A surface crowded with aspartates and glutamates poses a chemical problem: its charged groups are already comfortable in water, and a binder has to make up for any water it displaces. Here those acids lay among hydrophobic side chains, on helices, strands and loops of a PepSY domain-containing protein from an unclassified Mesorhizobium.

The target sequence was: MNDNEADERVAFALGITVEELAELDWDITDNSSDDGLLYSYIVTVQPDGPPHIVDKIDGLDPATLSVHIDANVFDEPDGPEEE

The binder, a nanobody, started as: DVQLVESGGGLVQAGGSLRVSCAASGRTSSLMIMGWFRQAPGKEREFVAAIFTPIDATYYADSVKGRFTISRDSAKNTVYLQMNSLKPEDTAVYYCAADERFSRRGERNPNGYRYWGQGTQVTVSS

Backbone model:
Amino acid sequence: MNDNEADERVAFALGITVEELAELDWDITDNSSDDGLLYSYIVTVQPDGPPHIVDKIDGLDPATLSVHIDANVFDEPDGPEEE
Amino acid sequence: DVQLVESGGGLVQAGGSLRVSCAASGRTSSLMIMGWFRQAPGKEREFVAAIFTPIDATYYADSVKGRFTISRDSAKNTVYLQMNSLKPEDTAVYYCAADERFSRRGERNPNGYRYWGQGTQVTVSS
Repeated sequence: MNDNEADERVAFALGITVEELAELDWDITDNSSDDGLLYSYIVTVQPDGPPHIVDKIDGLDPATLSVHIDANVFDEPDGPEEE
Repeated sequence: DVQLVESGGGLVQAGGSLRVSCAASGRTSSLMIMGWFRQAPGKEREFVAAIFTPIDATYYADSVKGRFTISRDSAKNTVYLQMNSLKPEDTAVYYCAADERFSRRGERNPNGYRYWGQGTQVTVSS
């Protein structure tokens, strides 16, 4: 796994580029049930990020500066039959 | 909660290799980041390496890049630090750290980690 892959997958899920994500201070936690079922990940951005990038993130809660991204965002892609 | 226990420290000659381990127990399924810091006498704790658990993405301090490798055995909740080409300046207590939140750009800051081990001594003789 290359050292950019976490950034690449998060950027894609947020609808921005890796370069745009690199301008943000962000964190990620899991959103799981008590017995370990993963529902999503929660990405939170710091409030001092560039507005022109922050405004691109669909679904960002303005009160918490957080958004849920799909639980499969870090899953291995399917085999070669895709494209 | 989470407990971290380091092992594998010791005395080694310069140019040698050593592998330290960190076993996590307790409520480990929520850990997003695990890593290693080190502290030499009279110095502040400094970042060594970290691993982002969902995909095992790795991050290294410049001073160890190319010489140290962090890895993880998810089945055992254990993180390893393989240290090669050791130098006397690598002498320190090595601490395992972990957190339920991965803060990009903050992975190098010890204040970003809630859980800490007791440390294991690594001594590199010239």

All structures were predicted, and each edit's effect came from comparing computed interfaces, with nothing measured. Numbering is sequential along each chain rather than by an antibody scheme. Each trial was built on, and compared with, the best design so far, called the reference.

The first trial was Ile55Met, in the binder's CDR2, where isoleucine rested against target Glu5, Ala6 and Phe74. The calculation favored the edit, and it entered the reference. Methionine kept those neighbors and added target Arg9, probably because its longer, unbranched chain could reach farther along the helix.

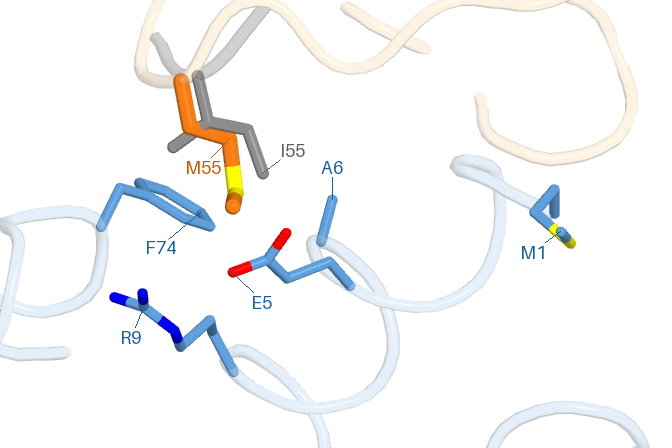
Ile55Met beside target Glu5, Ala6, Arg9 and Phe74, with the old side chain gray, the new one orange and the target blue. In every panel, a dashed line is a polar contact in that particular model; the text follows the consensus of the predictions, so the two can differ.

In CDR1, Ser30Gly removed a side chain that only grazed target Asp30. The predicted outcome was essentially unchanged, so serine stayed. Glycine grazed the same residue, suggesting there had been little to lose.

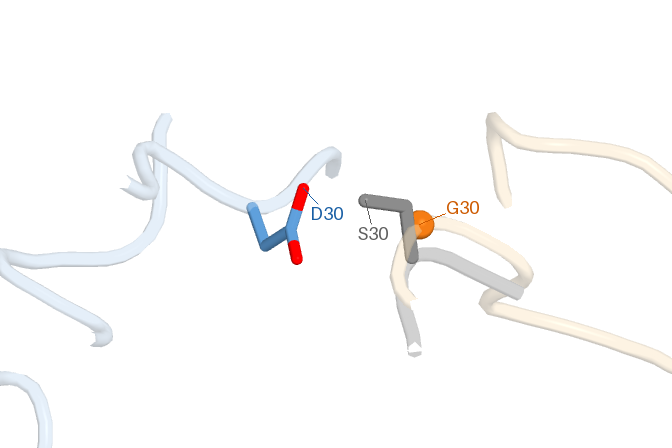
Ser30Gly with target Asp30.

Phe52Arg replaced a CDR2 ring that lay against target Ala6, Ile28 and Phe74. By the model, this design was far less likely to bind, and it was dropped. Arginine formed a salt bridge with target Asp7 but gave up the ring's packing, while binder Arg104 stopped packing against that aspartate. An ion pair was apparently a poor exchange for covering a hydrophobic patch.

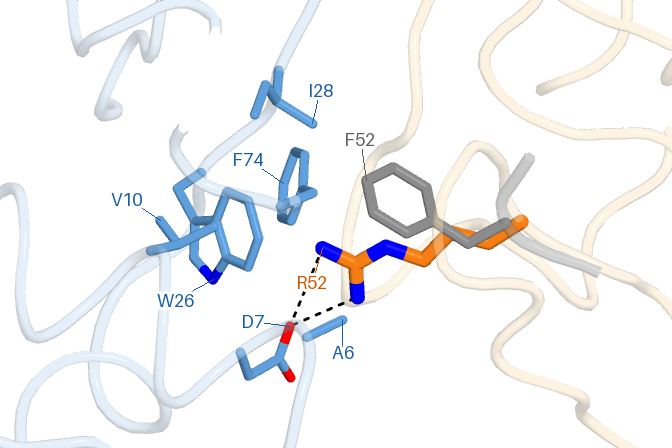
Phe52Arg among target Ala6, Asp7, Ile28 and Phe74.

Next came Met32Phe, at a CDR1 methionine nestled against target Ile28, Thr29 and Tyr41. It was expected to hurt greatly and was rejected. The ring kept those partners and added target Asp30, but binder Phe52 lost target Ile28, and binder Pro54 lost target Tyr41. The rigid bulk probably pushed neighboring contacts apart.

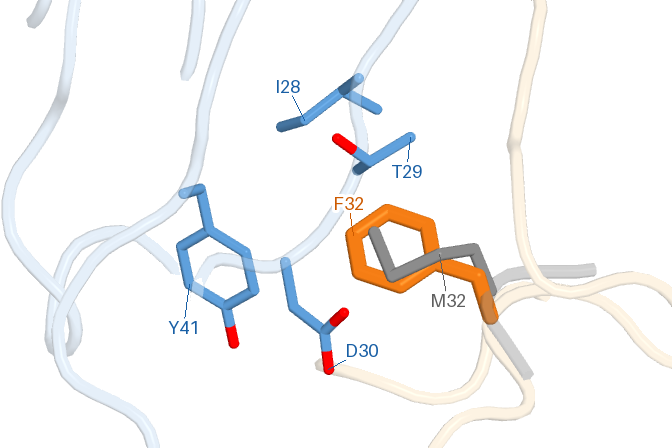
Met32Phe against target Ile28, Thr29, Asp30 and Tyr41.

Thr58Glu put a charge on a CDR2 position with no consistent target contact. The calculation had no real preference, and the reference stood. Glutamate only brushed target Met1 and Asp3, perhaps remaining too exposed to water to matter.

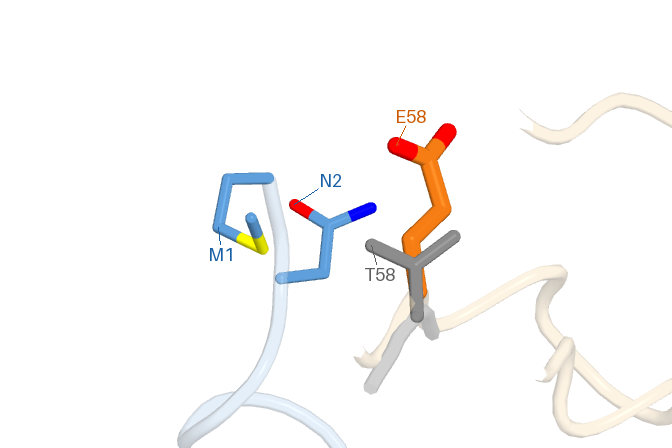
Thr58Glu near target Met1 and Asn2.

Met32Ser returned to the methionine lying on target Ile28, Thr29 and Tyr41. The calculation disfavored it, so methionine remained. Serine made only glancing contacts and missed Tyr41. Together with the phenylalanine trial, this suggested a space that needed filling, but by something pliable.

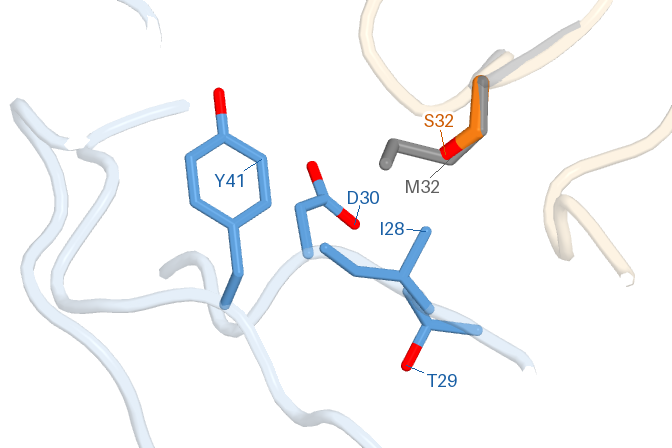
Met32Ser with target Ile28, Thr29, Asp30 and Tyr41.

The following trial paired Met55Ile with Phe102Tyr. The methionine touched target Glu5, Ala6, Arg9 and Phe74; the CDR3 phenylalanine packed on target Ile28 and shared a backbone hydrogen bond with it. The pair was expected to hurt and was discarded. Isoleucine lost Arg9, while tyrosine kept its hold on Ile28 and added target Trp26. Undoing the earlier gain could explain the result, leaving tyrosine's own effect unknown.

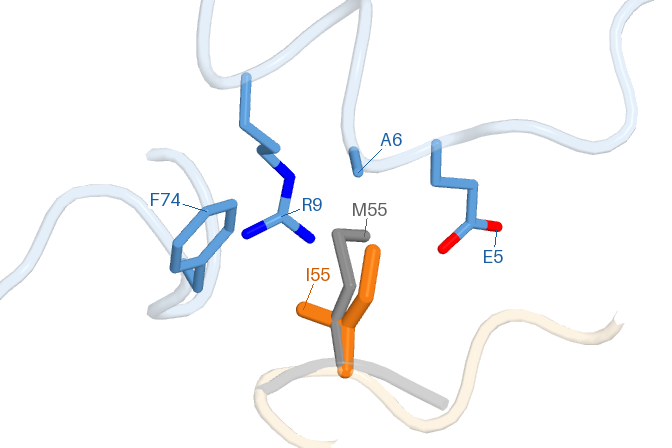
Met55Ile beside target Glu5, Ala6, Arg9 and Phe74.

Phe52Leu and Tyr59Val shrank the ring on target Ala6, Ile28 and Phe74 and a tyrosine that skimmed target Asp3 and Ala6. This variant was less likely to bind, by the model, and was set aside. Leucine hardly reached Ala6, valine only skimmed Asp3, and binder Arg104 lost its backbone bond to target Trp26. Lost aromatic packing was a plausible cause, though the edits were not separated.

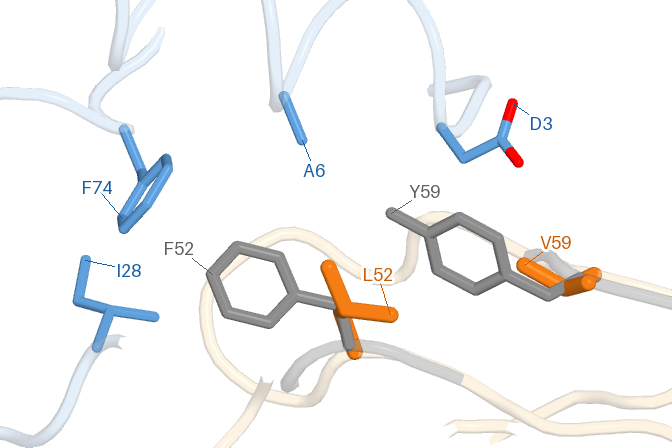
Phe52Leu and Tyr59Val with target Asp3, Ala6, Ile28 and Phe74.

In CDR3, Glu100Met came with Arg105Val. The glutamate lightly touched target Ile28 and Thr29, while the arginine bonded to the backbone of target Ala22 and formed a salt bridge with target Asp25. The computed outcome hardly moved, and neither edit was kept. Methionine stayed peripheral and valine still packed on Asp25. The arginine's polar contacts seemed dispensable, unless opposing effects had canceled.

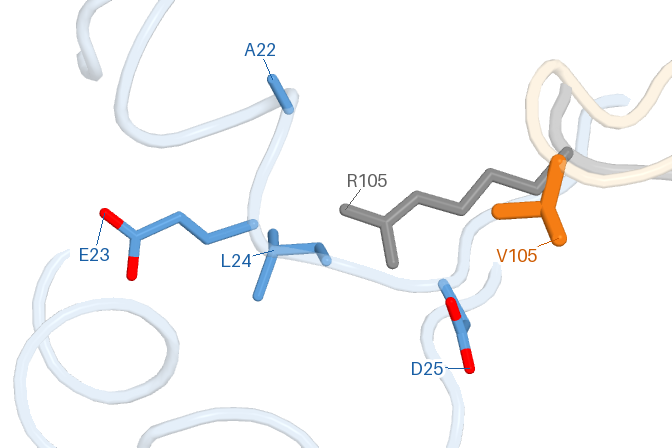
Arg105Val beside target Ala22, Glu23, Leu24 and Asp25.

Arg104Asn and Arg105Gly removed that same arginine and its neighbor, which had a salt bridge to target Asp7 and both packing and a backbone bond with target Trp26. The pair was expected neither to help nor to hurt, and the reference held. Both salt bridges vanished, and glycine made no lasting contact, but asparagine preserved the interactions with Trp26. Perhaps water competed well enough that those ion pairs were worth little.

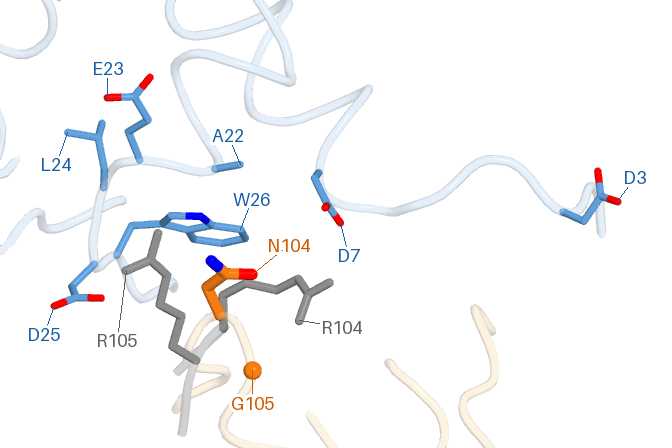
Arg104Asn and Arg105Gly with target Asp7, Ala22, Asp25 and Trp26.

Ala57Ser and Arg105Trp altered a CDR2 alanine at the fringe of target Ala6 and the arginine on target Ala22 and Asp25. The model rated this about level with the reference, which was retained. Serine brushed target Asn2 and Ala6; tryptophan leaned on Ala22 and bonded to the backbone of target Leu24. Position 105 appeared to accept very different side chains.

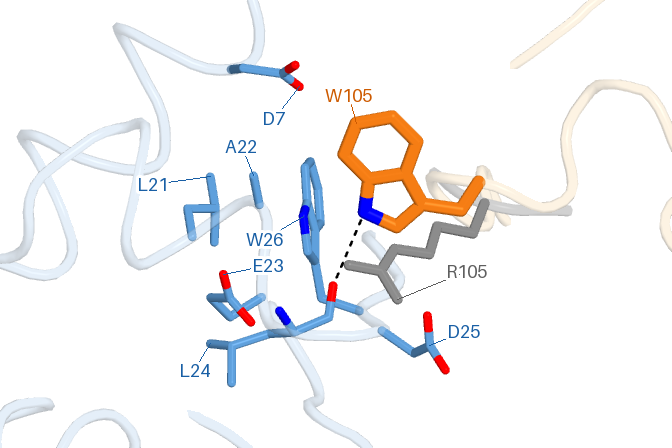
Arg105Trp near target Ala22, Leu24, Asp25 and Trp26.

Ala57Val enlarged the same alanine beside target Ala6. The calculation was indifferent, so alanine stayed. Valine packed against target Met1 and Asp3, but binder Phe52 lost target Ile28, possibly offsetting the gain.

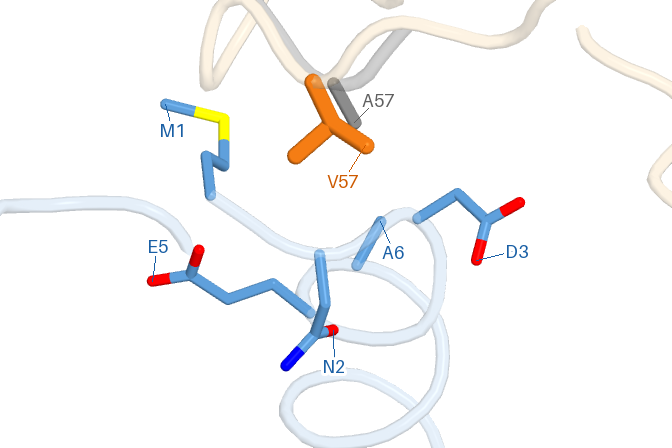
Ala57Val with target Met1, Asp3 and Ala6.

Thr58Ile and Ser103Arg changed the threonine that lacked a steady partner and a CDR3 serine just touching target Trp26 and Asp27. Together they were expected to help, and both joined the reference. Isoleucine merely grazed the target's N-terminus, whereas arginine packed against Asp27. A positive charge beside that acid made chemical sense, although this trial alone could not assign the credit.

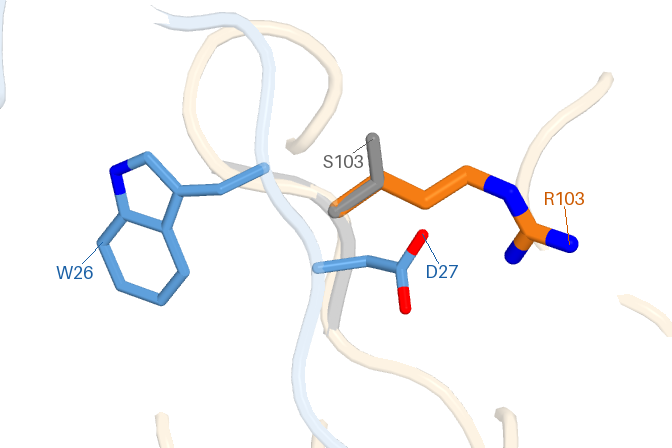
Ser103Arg beside target Trp26 and Asp27.

Asp56Val and Glu100Arg replaced binder acids that made faint contacts, the first with target Asn2 and the second with target Ile28 and Thr29. By the model, the result was more likely to bind, and it became the reference. Valine had no steady contact and arginine remained marginal, but hydrogen bonds appeared from binder Ser30 to target Asp30 and from binder Tyr59 to target Asn4. These bonds, or reduced repulsion from the acidic target, might have explained the pair's benefit.

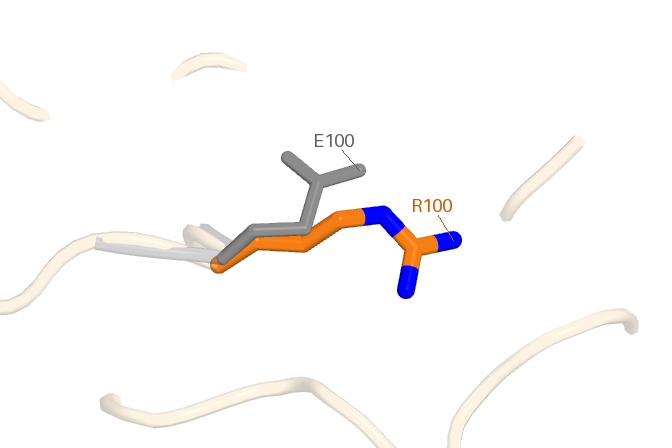
Glu100Arg, with no target residue close enough to be drawn.

Ser30Gly was then tried again, now with the serine hydrogen-bonded to target Asp30. Once more the prediction barely shifted, and serine was retained. Glycine lost the bond, which therefore seemed to contribute little.

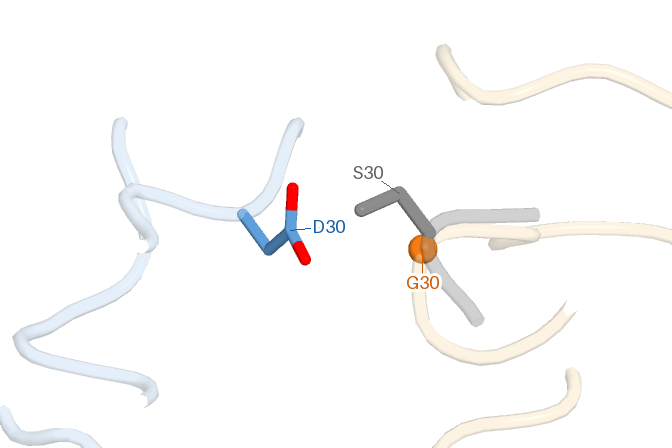
Ser30Gly with target Asp30.

Ile58Thr reverted a residue that by now had no steady target contact. This was neither favored nor disfavored, so isoleucine remained. Threonine found no partner either, pointing to Ser103Arg as the likelier source of the earlier paired gain.

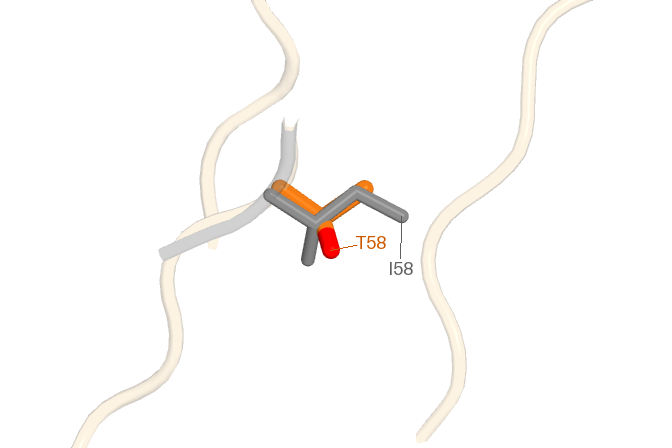
Ile58Thr, with no target residue within drawing range.

Glu107Phe replaced a CDR3 glutamate that had no regular contact with the target. The calculation favored it, and it was adopted. Phenylalanine had none either, so contacts did not explain the result; losing a negative charge or changing the loop's shape were possibilities.

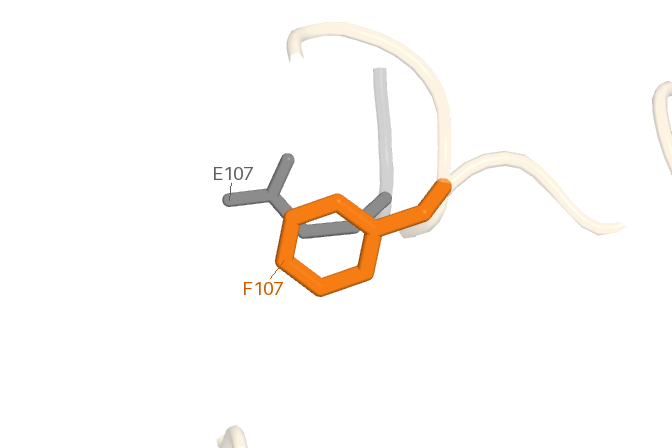
Glu107Phe, with no target residue near enough to be shown.

That design was the best overall, carrying Ile55Met, Asp56Val, Thr58Ile, Glu100Arg, Ser103Arg and Glu107Phe. By the model, it was far more likely to bind than the starting nanobody, and its interface was predicted with confidence.

Its sequence was: DVQLVESGGGLVQAGGSLRVSCAASGRTSSLMIMGWFRQAPGKEREFVAAIFTPMVAIYYADSVKGRFTISRDSAKNTVYLQMNSLKPEDTAVYYCAADRRFRRRGFRNPNGYRYWGQGTQVTVSS

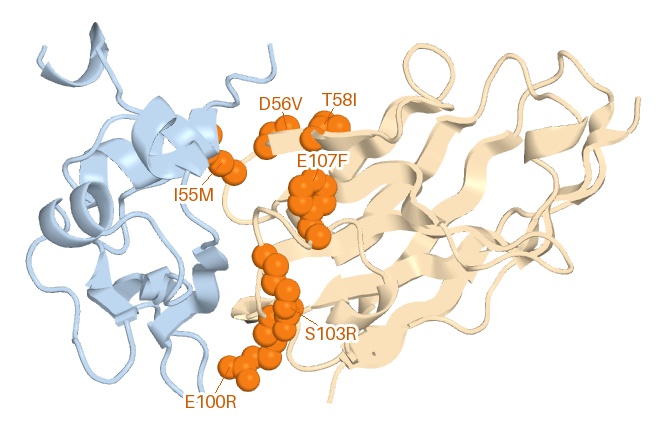
The final complex, with the target pale blue, the binder pale orange and side chains that differ from the start as orange spheres.

What did this target want from a binder? The predictions favored well-fitted hydrophobic side chains: flexible Met32 on target Ile28, Thr29 and Tyr41, aromatic Phe52 on target Ala6, Ile28 and Phe74, and Met55 reaching to target Arg9. In CDR3, binder Phe102 and Arg104 made backbone bonds to the target strand at Ile28 and Trp26, and binder Arg101 paired with target Asp27, although none of these bonds was tested alone.

Around that core, the predictions tended to favor fewer acids on the binder, and probably arginine at 103, while positions 30, 57, 58 and 105 were tolerant. Charge was no simple rule, since an added glutamate at 58 and the loss of the salt bridges at 104 and 105 made little difference. The changes to avoid were a bulky ring or a tiny polar residue at 32, a return to isoleucine at 55, and giving up the ring at 52, above all for a charge.